# Fitting a minibinder to a Pseudomonas spore coat protein U domain

A lone phenylalanine supplies the only aromatic ring at our site on the target, a spore coat protein U domain-containing protein from Pseudomonas. It sits in a strand, between an asparagine and a cysteine.

The target sequence: MFKKKMTSLILAASLASLAGVTAAQPIASTMNFCTKISGAIPAGTVNPGEQQVIYGPYTVTCGTTSHHFNVTGASGQVPVFVQQLQAGSWSSVTGKTYDPSGLFGAGTFRLVIDNVQSPVPTSYSGSYVVPM

The starting minibinder, 65 residues long: DYEVYLQDEDGNYYFEEDGLSKKEAREALQEAYDYFYYLQKKAKKKDPNIERALRQIKRLLRLLA

Here is the predicted structure of the unmutated complex.
Amino acid sequence: MFKKKMTSLILAASLASLAGVTAAQPIASTMNFCTKISGAIPAGTVNPGEQQVIYGPYTVTCGTTSHHFNVTGASGQVPVFVQQLQAGSWSSVTGKTYDPSGLFGAGTFRLVIDNVQSPVPTSYSGSYVVPM
Amino acid sequence: DYEVYLQDEDGNYYFEEDGLSKKEAREALQEAYDYFYYLQKKAKKKDPNIERALRQIKRLLRLLA
Repeated sequence: MFKKKMTSLILAASLASLAGVTAAQPIASTMNFCTKISGAIPAGTVNPGEQQVIYGPYTVTCGTTSHHFNVTGASGQVPVFVQQLQAGSWSSVTGKTYDPSGLFGAGTFRLVIDNVQSPVPTSYSGSYVVPM
Repeated sequence: DYEVYLQDEDGNYYFEEDGLSKKEAREALQEAYDYFYYLQKKAKKKDPNIERALRQIKRLLRLLA
């Protein structure tokens, strides 16, 4: 928490400066107003032999920027991948990995935990920082 | 936590506030909305870039409701 009063003034001044406006000028077409959200991926369990969406879908309208995920299980690293919705179907954009963070452009995405090669349930928890 | 920023086409951040609570992020977004709404009202004709920013902020405010 905390730079509350200064945060609002800084945000307004920065937007005006980047758009090159002091009165009624438009935002330049090369600029995007964006927000990233961070939070916890609620703890859960995925069945043996299955895949499960653990975050998303979420839609990004910003330009290319980082998406960060951290997913851990009770016994350490947990295999995951990020998918993007492409032509009505989900395609993996990271491959199976323990660190699915990456630079992605606009689109619709989700994070999937991959327990396909495990004979036991995998418990997980984690965090995200993604554009919105 | 939440982060609010403006990004150019090269990916540079021109303003960045992080570590915001949900309420703080909503307050910052609402202030940005009010600012752009004011700019649009002063404009002689509607600016599609300001309209896009207003839509983006409104969508974010709904997600943070």

Every structure here, and every gain, loss or tie, is computed rather than measured. Each variant is built from and compared with the parent sequence, the best design so far. Target residues are marked as such, and all others belong to the binder.

## The binder's first strand

L6F enlarges a leucine in the first strand. Its contacts are unknown, because the starting design cannot be placed reliably on the target. Is predicted binding up, down, or flat? Flat. The placement stays uncertain, so extra hydrophobic bulk here seems insufficient to settle it.

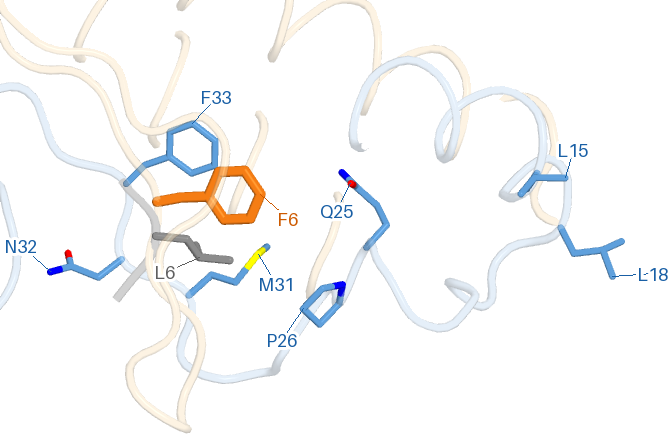
L6F near target M31, N32 and F33, with the old side chain gray, the new one orange and target residues blue. Only one of the repeated predictions is pictured each time, with dashes for its possible hydrogen bonds; the text counts only contacts that most of the models share.

L6P puts proline in place of the same leucine. Would this variant be predicted to bind more weakly than the parent sequence, or more strongly? More weakly. There is still no dependable pose to inspect, but proline lacks the backbone NH used in strand pairing and probably suits this position poorly.

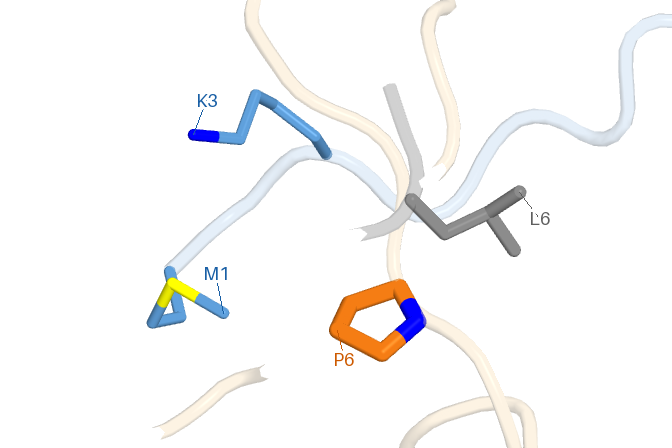
L6P near target M1 and K3, with the old binder laid onto the new pose.

Y5L/G19P changes a first-strand tyrosine and a loop glycine, neither with known contacts. Would it be expected to bind less well than the parent? Yes, weaker binding is predicted. The complex remains unresolved, and the cost could come from the missing ring, a stiffer loop or both.

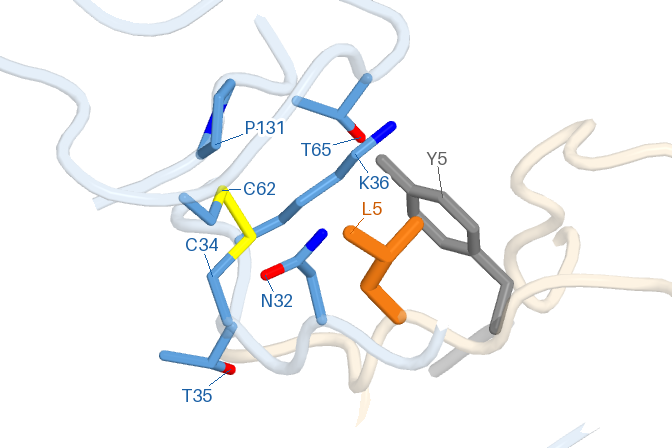
Y5L near target C34, K36 and T65.

## Position 60 on the second helix

L60Y swaps a second-helix leucine, also without known partners, for tyrosine. A quick check on the prediction: gain, loss, or wash? A large gain, and this variant becomes the parent sequence.

The binder now takes a well-defined position. Y60 lies against target F33, C34, T35 and M132, and hydrogen bonds to the backbones of the last two. Tyrosine plausibly fits because it combines a broad packing surface with a hydroxyl that can reach exposed backbone groups.

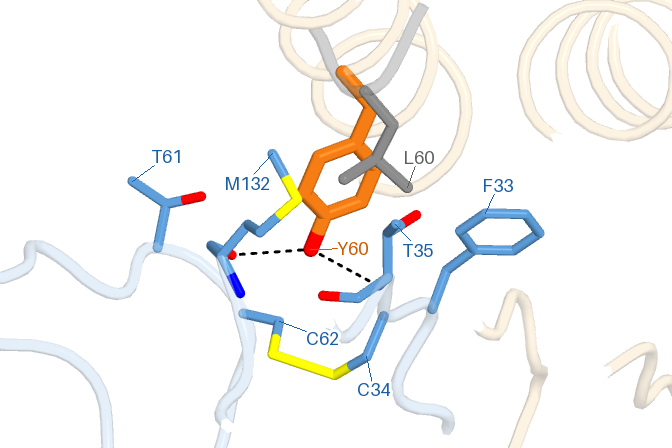
L60Y among target F33, C34, T35 and M132.

L6F/Y60I replaces that tyrosine along with L6, which in the new parent touches target L18, M31 and F33. Does modelled binding go up, go down, or stay flat? Down, by a lot. The binder no longer has a reliable placement. Since L6F was neutral earlier, losing the tyrosine is the likelier cause, though this pair does not isolate it.

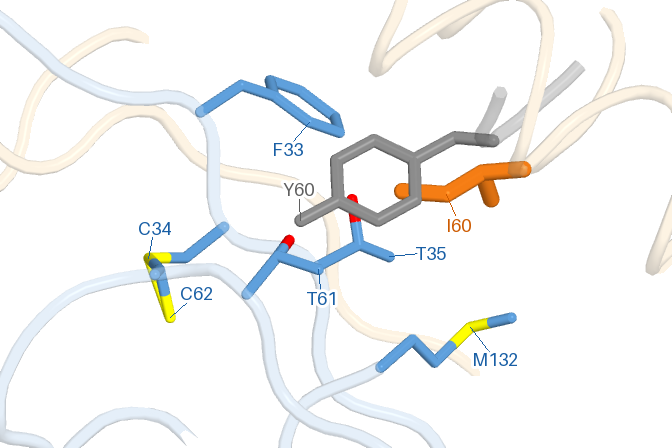
Y60I near target F33, T35 and M132.

Y60P alone removes the ring and its two hydrogen bonds to the target backbone. Would predicted binding be weaker than the parent's, or stronger? Weaker, most likely. P60 still meets target T35 and M132 but bonds to neither, and Q56 and R59 lose their hydrogen bonds to target T61. This again suggests that tyrosine's chemistry matters, although the contacts do not explain why a helix-breaking proline retains a pose when leucine does not.

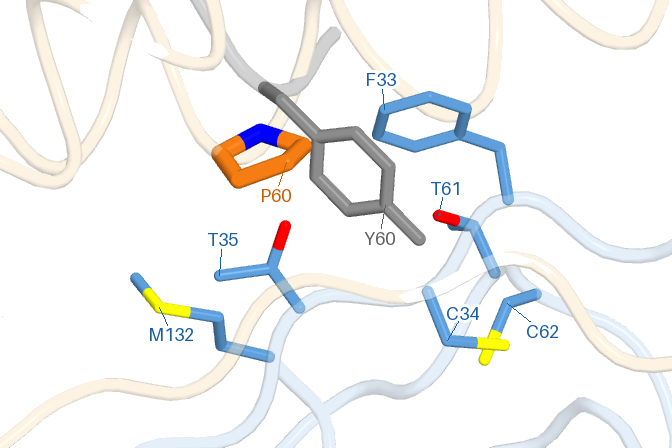
Y60P near target T35, T61 and M132.

## Around the target's phenylalanine strand

F15V shrinks a second-strand residue that rests on target L11 and F33. Would this variant be expected to bind less well? Yes, the prediction is weaker. Valine keeps no lasting contact with the target, and Y60 also loses touch with target F33. The smaller side chain probably cannot fill this hydrophobic cluster.

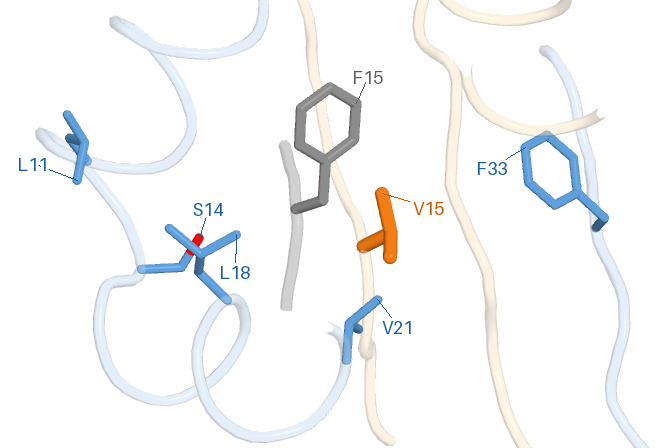
F15V near target L11, L18 and F33.

Q7A/L29Y alters Q7, which pairs backbone to backbone with target N32, and L29, a first-helix residue touching target F33. Is the computed result a gain, a loss, or a wash? A loss. A7 keeps the backbone bond, while Y29 keeps the packing and adds a hydrogen bond to target T35. Elsewhere, V4 leaves target F33, and Q56 trades target T61 for target N32 and F33. Crowding by the tyrosine is possible, but neither replacement can be blamed alone.

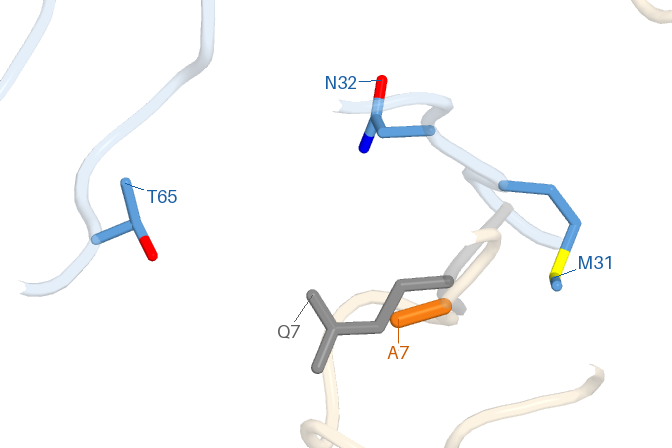
Q7A near target M31, N32 and T65.

Q56F replaces a second-helix glutamine that touches and hydrogen bonds to target T61. Up, down, or flat for predicted binding? Sharply down. F56 contacts target F33 and T61, but its ring cannot make the hydrogen bond. A polar side chain appears to be worth more here than added hydrophobic surface.

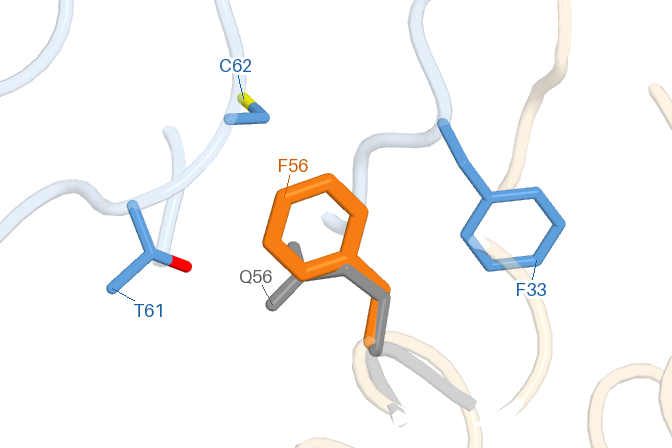
Q56F beside target F33, T61 and C62.

E9R reverses the charge of a loop residue lying against target T30. Would the modelled binding be weaker than the parent's, or stronger? Much weaker. Yet R9 keeps that contact and even adds a backbone hydrogen bond to the same threonine. Unfavorable electrostatics may contribute, but the contacts do not account for the drop.

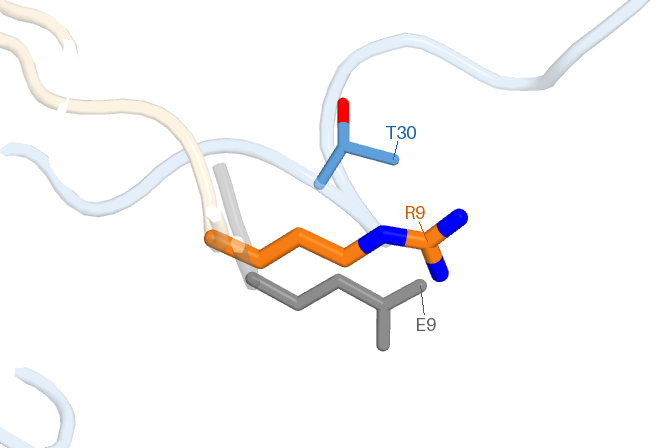
E9R beside target T30.

Y5F removes a single hydroxyl. The tyrosine pairs with the backbone of target C34, leans on target C34 and K36, and hydrogen bonds to target T65. Would the variant be expected to bind less well? No, better binding is predicted, and Y5F joins L60Y in the parent sequence.

F5 preserves the pairing and packing, and now rests against target T65 without a hydrogen bond. Perhaps the hydroxyl costs more to strip of water than its bond repays.

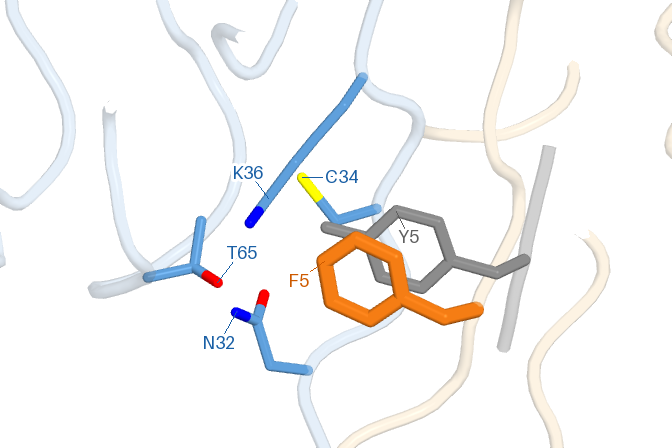
Y5F beside target C34, K36 and T65.

A53I enlarges a second-helix alanine that has no consistent target contact. Gain, loss, or wash in the prediction? A wash, so the parent stays. I53 reaches target N32 and F33, but the binder shifts, gaining some contacts while losing others, including that of F5 with target T65. These changes may simply cancel.

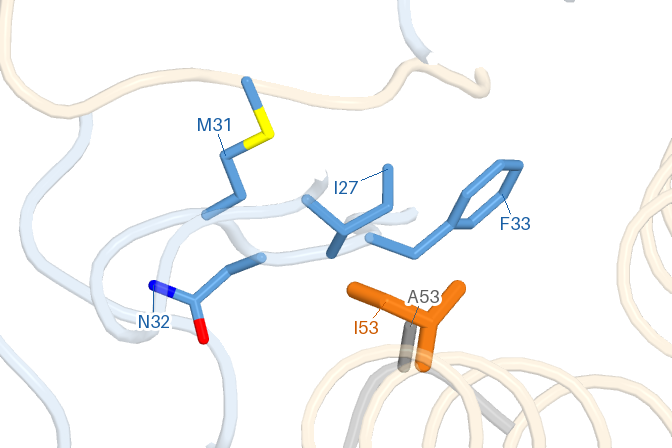
A53I near target I27, N32 and F33.

## The flanks of the interface

E17D/I50A shortens a second-strand glutamate touching target L11 and a second-helix isoleucine touching target I27. Is computed binding up, down, or flat? Flat, and the pair is not kept. The pose moves, D17 only grazes target K4, and A50 has no regular partner. Neither original contact seems essential.

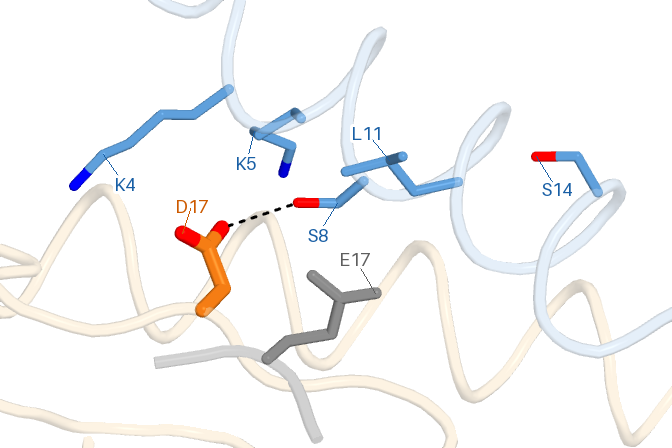
E17D near target K4, S8 and L11.

Y35M changes a first-helix tyrosine that sits against target A19. Would predicted binding be weaker than the parent's, or stronger? Probably neither, and the parent is unchanged. M35 and F36 both pick up target L15 as F15 lets it go, suggesting a hydrophobic patch that accepts several arrangements.

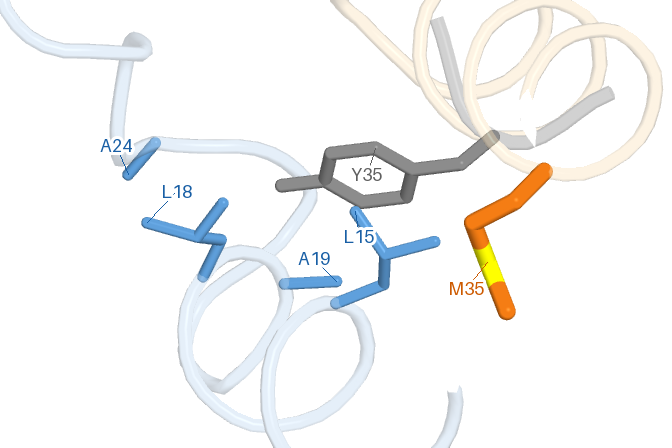
Y35M near target L15, L18 and A19.

Y2I replaces a first-strand tyrosine nestled against target I37 and M132. Would this variant be expected to bind less well? Yes, far weaker binding is predicted. I2 merely brushes target T35 and K36, and Y60 loses both hydrogen bonds to the target backbone. The ring at position 2 may help hold this end of the interface in the arrangement Y60 needs.

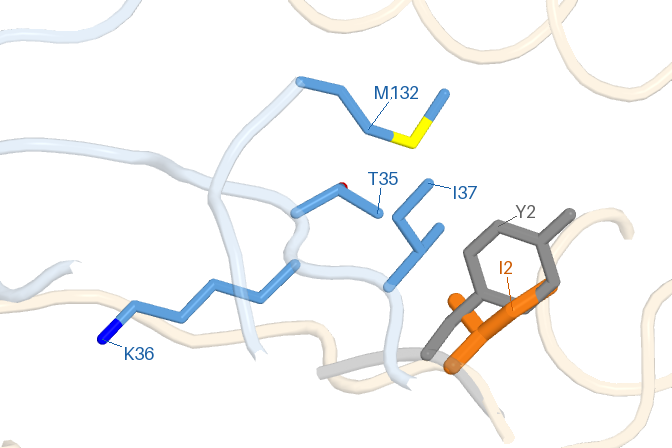
Y2I near target T35, K36, I37 and M132.

Y14I/I57A changes a second-strand tyrosine touching target L18 and a second-helix isoleucine touching target F33. A quick check: predicted gain, loss, or wash? A gain, and both replacements are kept. I14 now meets target M31, and A57 still reaches target F33. Q56 gains contact with that ring too, as does L6 with target N32. Smaller side chains may let the surfaces settle together, but the credit belongs to the pair.

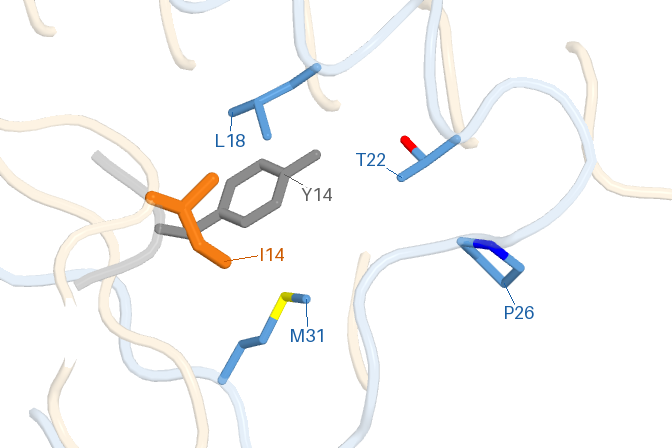
Y14I near target L18, P26 and M31.

## What this target wants from a binder

The best design of the series carries Y5F/Y14I/I57A/L60Y. It has a confidently modelled interface and is predicted to bind far better than the start.

Its sequence: DYEVFLQDEDGNYIFEEDGLSKKEAREALQEAYDYFYYLQKKAKKKDPNIERALRQAKRYLRLLA

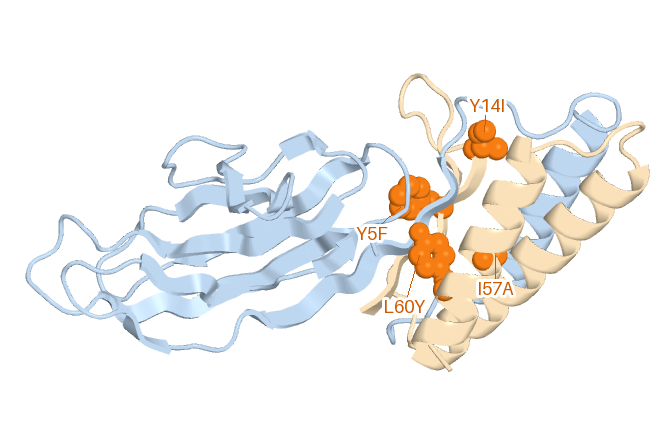
The final complex, with the target pale blue, the binder pale orange and side chains that differ from the start as orange spheres.

The predictions favor a binder that pairs its first strand with the target's, through backbone bonds from D1, E3, F5 and Q7 to target S38, K36, C34 and N32, respectively. They also favor a largely hydrophobic pocket around target F33, lined by V4, L6, F15, L29, A32, F36 and A57.

The clearest side-chain preference is for tyrosine at 60, which both packs and bonds to the target backbone. The predictions also favor aromatic rings at 2 and 15, phenylalanine over tyrosine at 5, a hydrogen-bonding glutamine at 56, glutamate over arginine at 9, and the smaller I14 and A57 together. Positions 17, 35, 50 and 53 tolerate the replacements tried. The changes to avoid, by these estimates, are proline at 6 or 60, aliphatic substitutes for the rings at 2, 15 and 60, and giving up the polar contact with target T61 for hydrophobic bulk.